# Reshaping an antibody's interface with a cytochrome c domain

Let's begin with the starting design, an antibody Fv that sat with loops from both its heavy and light chains against the target, a cytochrome c domain-containing protein from a Halobacteriovoraceae bacterium. Every structure and every change in binding here was computed, and none was measured in the lab.

The target: MKISILLAMLFSASSVIAWDAKKEFTTNCATCHSIGGGDKTGPDLAGVTERREEKWLIKFIQYAPGMIDGDPEDEEYKTPDPLAVKIYKKYEPIKMTEQMLEPEQIKKLLAYIKEQSKGKTAKGKILEVK

The starting design: VH: DVQLQESGPSLVKPSQTLSLTCSVTGDSILNNNWSWIRKFPGNRLEYMGYVLLNGNANYNPSLKSRISITRDTSKNQYYLDLNSVTTEDTATYYCANKRGRYWGQGTLVTVSA VL: DIVLTQSPATLSVTPGNSVSLSCRASQSILTSVHWYQQKSHESPRLLIKFASTRMSGIPSRFSGSGSGTDFTLSINSVETEDFGMYFCQQNYTNLITFGGGTKLEIK

The predicted pose of the binder on its target:
């Protein structure tokens, strides 16, 4: 008598901490930025993904003080970025602090901002910067 | 050009509060997120926590009932308070920005009777 | 908590030889790993950010690689100034953690 053993695939539920763009925004961004509600400490972000290039936004979100002041010890940020400086002048004296997010996290954060921007228009001093 | 320097007691008795100051020069304290990190005997590093631009702090859960990280923008300083210390809190304490670019020299704090 | 396991704990090397230092995360953390060097009586120094991006002024003999759970710091042709402690750090979540460190020492 031969018994065939059925291989049962057990999906092991590993406890994984997943990073979440909405949680990131709510926790670390929303205190300084609105999406369609006008200026806070920083600019209204409604439509920002349409106003700025994605590569520029990734660079800025990672290390805004480096783009505003220049950082001779970081080759990517060696020279101040004229747009970053212009935006800073509208919102001085507060600089957006560095966000230690890797590029794929930032892309997801930008996708969240884009979704939340639907049907909304930025208000405030950012409209004076092109 | 940004410089950080820790100051405070080098000896603290068990059950007391360990209080340290980080003095920042070369930039406004509002332009970074600021952290405390400690190094135990035996070369193990522990990230204690950091304070954000909005004044909110994130703490290591192992310390959350005992730790407070605060700042005073008019003095351009931020602070560590660690309550109810034991000999296991003996370490070199560093202030640093969250990015890890700027570090203080570190200050050794010994907890003993 | 996200645990970073560094191996080996100690690595003895003759200057001029190449080494690789391992950092393994208890879950995927994408590329949210940073490498620090700490020499005796000095503060930690950021070498590599985001797994593979070398900081300015860090010699090209240092390189980082990996994503997900397995990360490597490589040092080609170790120099006498490279001896000391090496730590990986993750910041994938708001709870930032360090690995236990690897001591690089002269053989």
């Amino acid at each position: 008598m031969k018994i065939s053993i059925l291989l049962a695939m057990l999906f092991s539920a590993s406890s994984v901490i997943a990073w979440d763009a909405k949680k990131e925004f709510t926790t670390n961004c929303a205190t300084c930025h609105s999406i369609g509600g006008g200026d806070k400490t920083g600019p209204d972000l409604a439509g920002v993904t349409e106003r700025r290039e994605e590569k520029w936004l990734i660079k800025f979100i990672q290390y805004a003080p480096g783009m505003i002041d220049g950082d001779p010890e970081d080759e990517e940020y060696k020279t101040p970025d004229p747009l970053a400086v212009k935006i800073y002048k509208k919102y001085e004296p507060i600089k957006m602090t560095e966000q230690m997010l890797e590029p794929e996290q930032i892309k997801k954060l930008l996708a969240y901002i884009k979704e939340q921007s639907k049907g909304k228009t930025a208000k405030g001093k950012i409209l004076e910067v092109k | 050009d940004v410089q950080l320097q820790e100051s405070g007691p080098s000896l603290v008795k068990p059950s007391q509060t360990l209080s340290l100051t980080c003095s920042v020069t070369g930039d406004s304290i509002l332009n970074n997120n600021w952290s405390w990190i400690r190094k135990f005997p035996g070369n193990r590093l522990e990230y204690m926590g950091y304070v954000l631009l909005n004044g909110n702090a994130n703490y290591n859960p192992s310390l959350k009932s005992r730790i407070s990280i605060t700042r005073d923008t008019s003095k351009n300083q931020y602070y560590l308070d660690l309550n109810s210390v034991t000999t296991e809190d003996t370490a070199t304490y560093y202030c640093a920005n969250k990015r890890g670019r700027y570090w203080g020299q570190g200050t050794l704090v010994t907890v003993s009777a | 908590d996200i645990v970073l396991t560094q191996s080996p704990a100690t690595l003895s090397v003759t200057p001029g030889n190449s080494v690789s230092l391992s950092c393994r995360a208890s879950q995927s953390i994408l590329t949210s790993v940073h490498w620090y060097q700490q020499k005796s009586h000095e503060s930690p120094r950021l070498l590599i950010k985001f797994a593979s991006t070398r900081m300015s002024g860090i010699p090209s003999r240092f390189s980082g690689s990996g994503s997900g759970t397995d990360f490597t710091l490589s040092i080609n042709s170790v120099e006498t100034e490279d001896f000391g402690m090496y730590f990986c750090q993750q910041n994938y979540t708001n709870l930032i953690t360090f690995g236990g460190g690897t001591k690089l020492e002269i053989k």

Residues are numbered sequentially along each chain, without an antibody numbering scheme, and I'll label the binder's as heavy or light.

On the heavy side, Leu30 and Leu53 rested against target Ile94, while Asn33 and Asn54 hydrogen-bonded to target Thr97 and Thr31. Heavy Arg99, heavy Arg101 and light Lys49 formed salt bridges with an acidic stretch from target Asp71 to Glu76. On the light side, His34 and Phe50 met target Met100, Thr31 bonded to target Glu102, and Tyr92 lay against target Trp19. Each variant was compared with the best design so far, which I'll call the reference.

## 1. Heavy Asn33Asp/heavy Asn54Asp/light Tyr92Asp

Predicted binding to the target under heavy Asn33Asp/heavy Asn54Asp/light Tyr92Asp was improved, and this variant became the reference. Heavy Asp33 kept the hydrogen bond to target Thr97 but lost one to the backbone of target Glu98. Heavy Asp54 still bonded to target Thr31 and now leaned on target Cys32. Light Asp92 gave up the tyrosine's packing and backbone bond at target Trp19.

The pose also shifted, drawing heavy Leu30 off target Ile94 and bringing heavy Tyr50 and Leu52 onto Asn28 in a target helix. Because the mutations came together, we can't credit any one of them from this result.

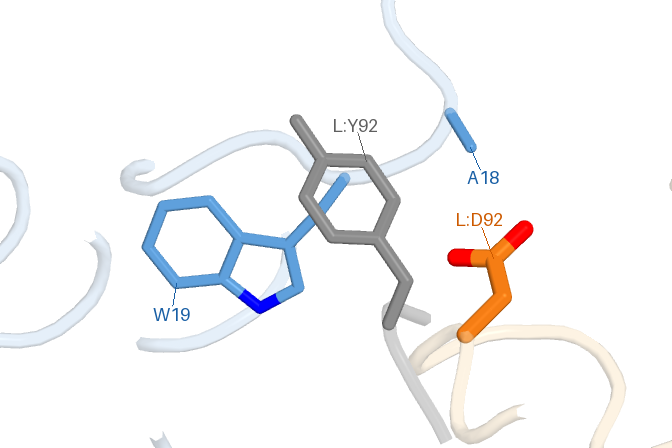
Light Tyr92Asp near target Ala18 and Trp19 (blue), with the old side chain gray, the new one orange and the old binder laid onto the new pose. Throughout, dashed lines are the polar contacts of just the one model drawn; the description keeps to bonds found in a majority of the models.

## 2. Heavy Asp54Tyr/light Leu30Gln/light Thr93Lys

With heavy Asp54Tyr/light Leu30Gln/light Thr93Lys, the binder was predicted to bind far less avidly, so the reference stayed. Heavy Tyr54 traded the bond to target Thr31 for one to target Thr41. Light Gln30 touched target Glu102, as the leucine had. Light Lys93 left target Lys23 and Glu24, where the threonine had rested, and bonded to the backbone of target Ile17. Losing those helical contacts may have hurt, though the mutations can't be separated.

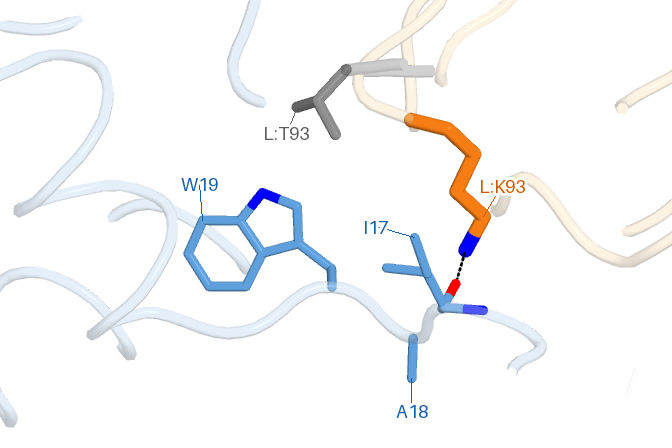
Light Thr93Lys near target Ile17, Ala18 and Trp19, with the old binder laid onto the new pose.

## 3. Heavy Asn32Asp

The heavy Asn32Asp variant's modelled engagement with the target remained about steady, and the mutation wasn't kept. Both side chains only grazed target Thr97, so the new charge probably had little to act on.

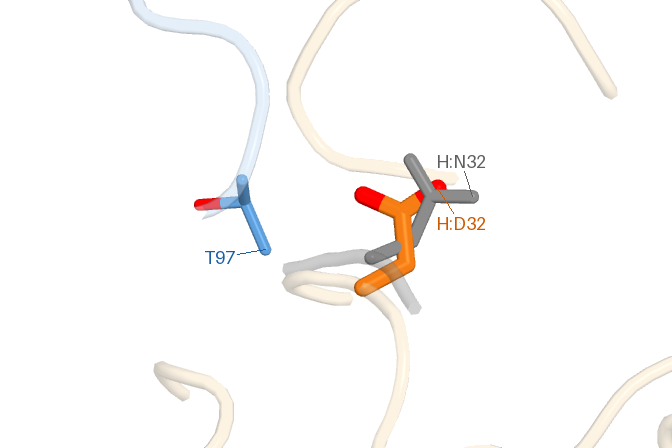
Heavy Asn32Asp beside target Thr97.

## 4. Light Thr93Leu

Computed binding under light Thr93Leu was severely impaired, and the threonine stayed. Leucine settled against target Trp19 instead of Lys23 and Glu24. Elsewhere, heavy Tyr50 lost its packing with target Asn28, and light Ile2 left target Ala18. A plausible reading is that the greasy side chain preferred tryptophan to the charged helix surface, at a cost to the wider fit.

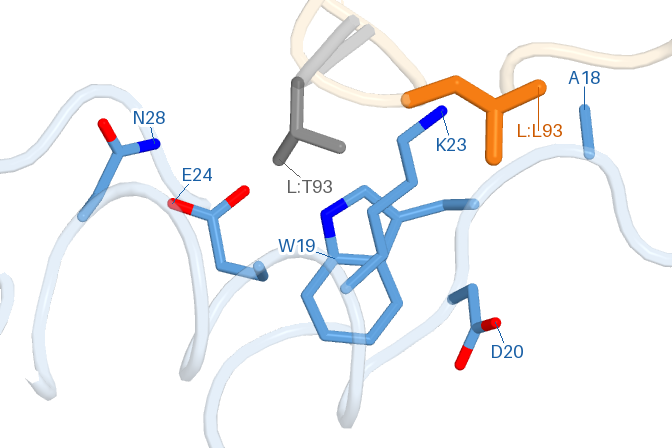
Light Thr93Leu among target Trp19, Lys23, Glu24 and Asn28.

## 5. Light Asn91His

With light Asn91His, the binder was expected to bind much less avidly, and the variant was dropped. Asparagine had both touched target Met100 and hydrogen-bonded to its backbone, whereas histidine kept only the touch. Heavy Tyr50 and Leu52 also lost their packing at target Asn28, and light Thr31 its backbone bond to target Glu102. The ring may have been too bulky for a spot that suited a small amide.

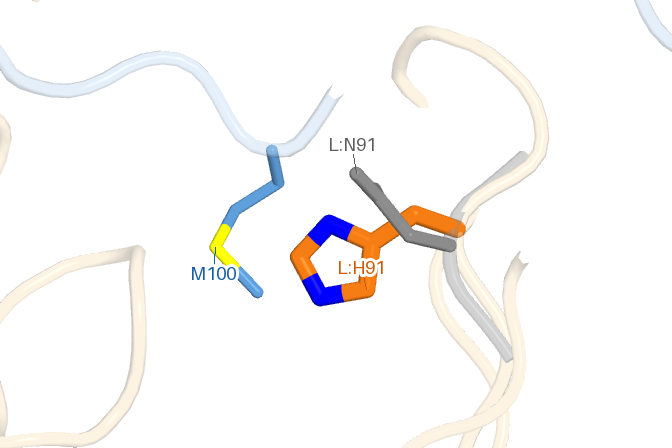
Light Asn91His beside target Met100.

## 6. Light Ser28Gly

The light Ser28Gly variant's predicted engagement held roughly level, leaving the reference unchanged. Serine had bonded to target Ala18 backbone to backbone, and glycine kept that bond and added one to target Val16. When a contact runs through the main chain, the side chain can be dispensable, as it seemed to be here.

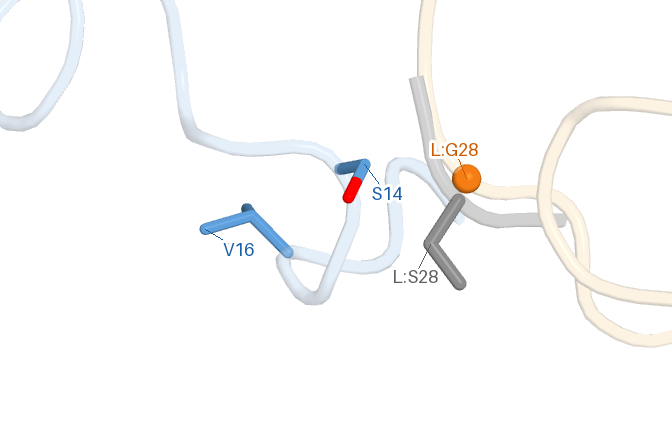
Light Ser28Gly near target Ser14 and Val16.

## 7. Light Thr93Asn

Modelled binding under light Thr93Asn was essentially preserved, though the mutation wasn't carried forward. Asparagine only brushed target Ala18, Trp19 and Lys23, and heavy Tyr50 again lost its packing with target Asn28. So neither that loss nor leaving the threonine's contacts seems enough to explain the leucine result. Staying small and polar may have mattered more.

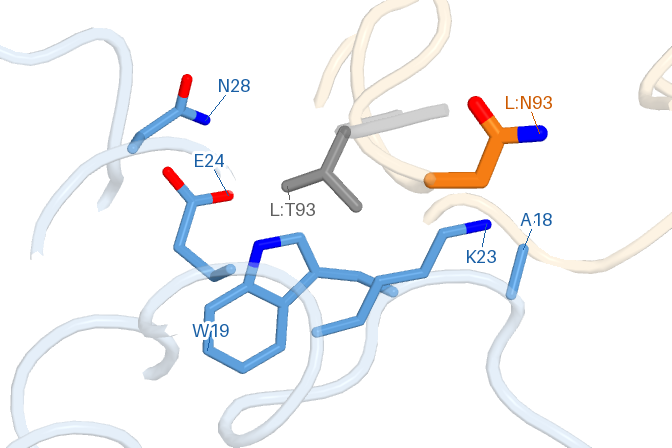
Light Thr93Asn among target Ala18, Trp19, Lys23 and Glu24.

## 8. Light Thr93Phe

With light Thr93Phe, the binder was predicted to bind less avidly, and the reference stood. The ring kept target Lys23 and Glu24 and spread onto Ile17, Trp19 and Asp20. Meanwhile, heavy Tyr50 and Leu52 lost their packing at target Asn28, and light Lys49 its salt bridge to target Glu98. More local contact apparently came at the expense of the rest. Notice that phenylalanine cost less than leucine, so size alone didn't set the penalty.

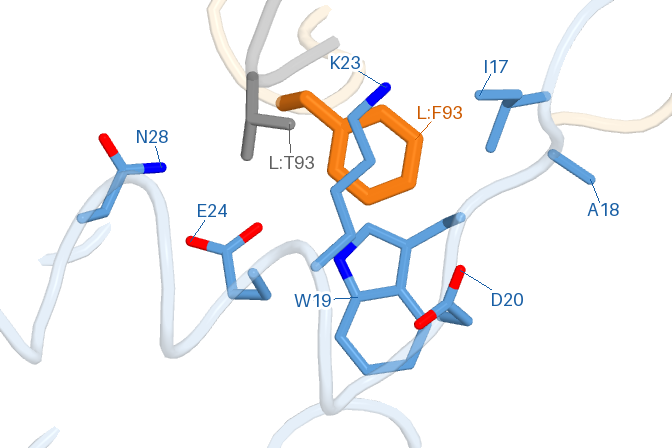
Light Thr93Phe among target Ile17, Trp19, Asp20, Lys23 and Glu24.

## 9. Light Asp92Ile

The light Asp92Ile variant's computed engagement faded sharply, so the aspartate remained. Isoleucine pressed against target Trp19, which aspartate had hardly reached. Heavy Tyr50 and Leu52 came off target Asn28, and this time the tyrosine's hydrogen bond went too. Recall that the starting design, with light Tyr92 against that tryptophan, also lacked these contacts. Hydrophobic packing here may have favored a pose that kept the heavy chain from target Asn28.

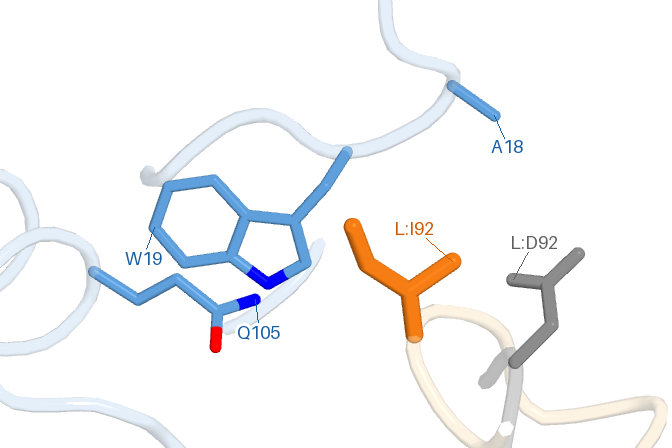
Light Asp92Ile near target Ala18, Trp19 and Gln105.

## 10. Heavy Leu53His

Predicted binding under heavy Leu53His was about the same, and the leucine was retained. It had lain against target Met96 and Thr97, while histidine reached only Thr97. The methionine contact therefore seemed to contribute little.

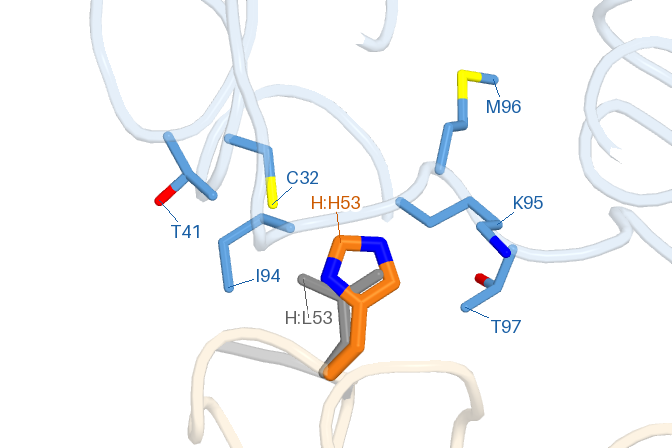
Heavy Leu53His near target Cys32, Ile94, Met96 and Thr97.

## 11. Light Thr31Glu

With light Thr31Glu, the binder was expected to bind more avidly, and this became the new reference. Glutamate kept the bond from its own backbone to target Glu102, but replaced the threonine's side-chain bond with a like charge close by, which would ordinarily repel. Next door, however, light Ser32 gained a hydrogen bond to target Glu102. That neighbor's gain may have outweighed the repulsion.

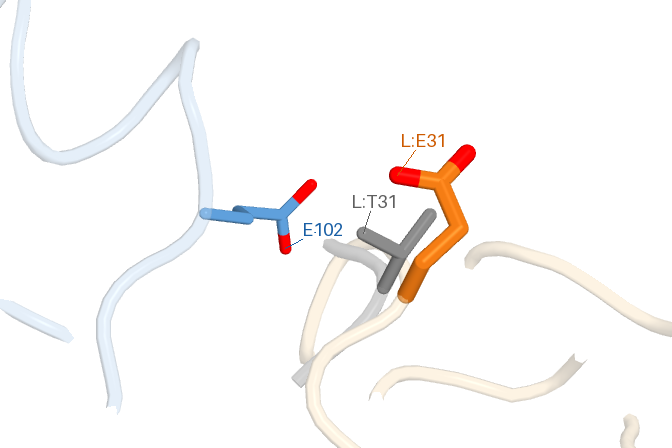
Light Thr31Glu beside target Glu102.

## 12. Light Glu31Asn

The light Glu31Asn variant's modelled engagement fell steeply, so the glutamate stayed. Asparagine removed the like charge but scarcely reached target Glu102. The backbone bond and the light Ser32 bond to that residue both disappeared, and light Thr93 left target Thr27. Across threonine, glutamate and asparagine, the outcome seemed to follow how well the loop as a whole held target Glu102.

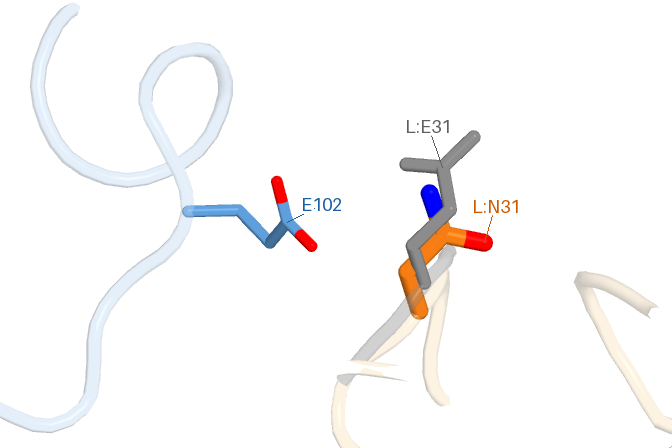
Light Glu31Asn beside target Glu102.

## 13. Light Met55Glu

Computed binding under light Met55Glu was improved, and the mutation joined the reference. Neither methionine nor glutamate made a lasting contact with the target, so the contacts don't explain this gain.

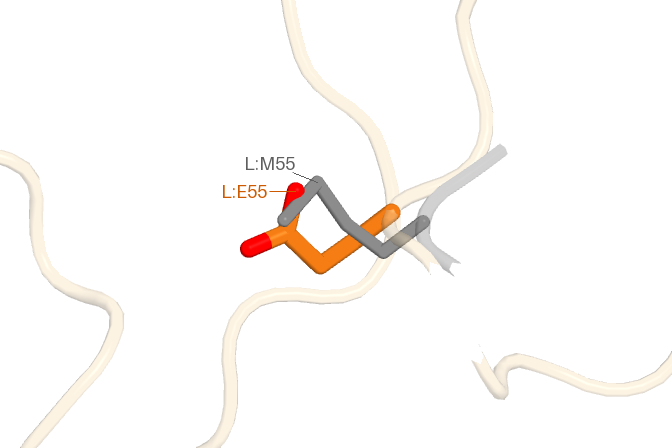
Light Met55Glu, with no target residue close enough to be drawn.

## 14. Heavy Tyr50Arg

With heavy Tyr50Arg, the binder was predicted to bind far less avidly, and the tyrosine was kept. Arginine still hydrogen-bonded to target Asn28 but lacked the ring's packing. Heavy Leu52 and Asn56 lost target Asn28 and Thr31, while heavy Leu30 and Arg101 regained their starting contacts with target Ile94 and Asp71. A hydrogen bond alone was apparently insufficient, and the ring may have helped seat this loop on the helix.

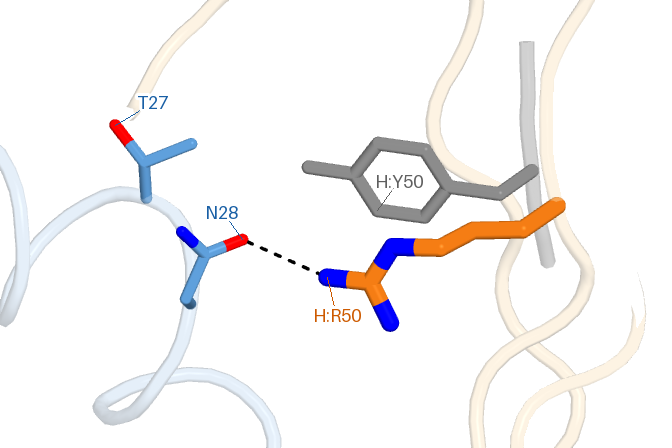
Heavy Tyr50Arg beside target Thr27 and Asn28.

## 15. Heavy Asn32Asp

The heavy Asn32Asp variant, now built on the updated reference, again showed about steady predicted engagement and wasn't adopted. As before, either residue merely skimmed target Thr97.

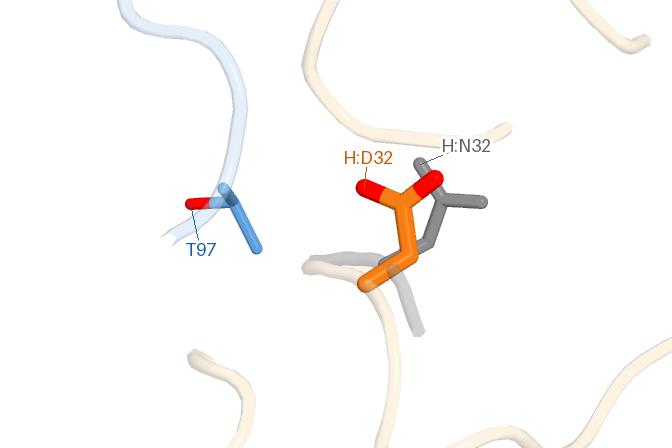
Heavy Asn32Asp next to target Thr97.

## The final design and what the target wanted

The best design overall was variant 13, carrying heavy Asn33Asp/Asn54Asp and light Thr31Glu/Met55Glu/Tyr92Asp. It was predicted to bind far better than the start, and its interface was modelled with confidence.

The final design: VH: DVQLQESGPSLVKPSQTLSLTCSVTGDSILNNDWSWIRKFPGNRLEYMGYVLLDGNANYNPSLKSRISITRDTSKNQYYLDLNSVTTEDTATYYCANKRGRYWGQGTLVTVSA VL: DIVLTQSPATLSVTPGNSVSLSCRASQSILESVHWYQQKSHESPRLLIKFASTRESGIPSRFSGSGSGTDFTLSINSVETEDFGMYFCQQNDTNLITFGGGTKLEIK

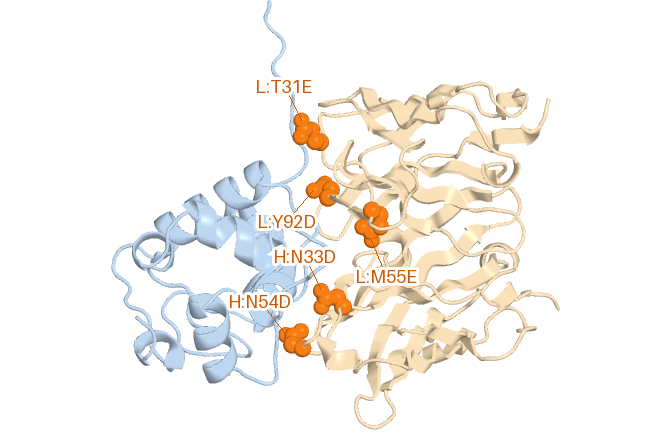
The whole final complex, with the target pale blue, the binder pale orange and the side chains that differ from the start as orange spheres.

So what did the predictions favor? Along the target's helical surface, they favored an aromatic hydrogen-bonding residue, heavy Tyr50, on target Asn28, with heavy Leu52 beside it. Short polar side chains, heavy Asp54 and Asp33, bonded to target Thr31 and Thr97, although neither was tested alone.

Around target Met100, light His34, light Phe50 and heavy Arg99 supplied the packing, and light position 91 preferred asparagine to histidine. Target Glu102 was best held by hydrogen bonds from light Ser32 and the backbone of light Glu31. Glutamate was also favored at light position 55, for no visible reason.

Finally, light positions 92 and 93 did best with small polar residues: aspartate at the first, and threonine or asparagine at the second. The changes to avoid were hydrophobic side chains there reaching for target Trp19, arginine in place of the heavy Tyr50 ring, and a loosened hold on target Glu102.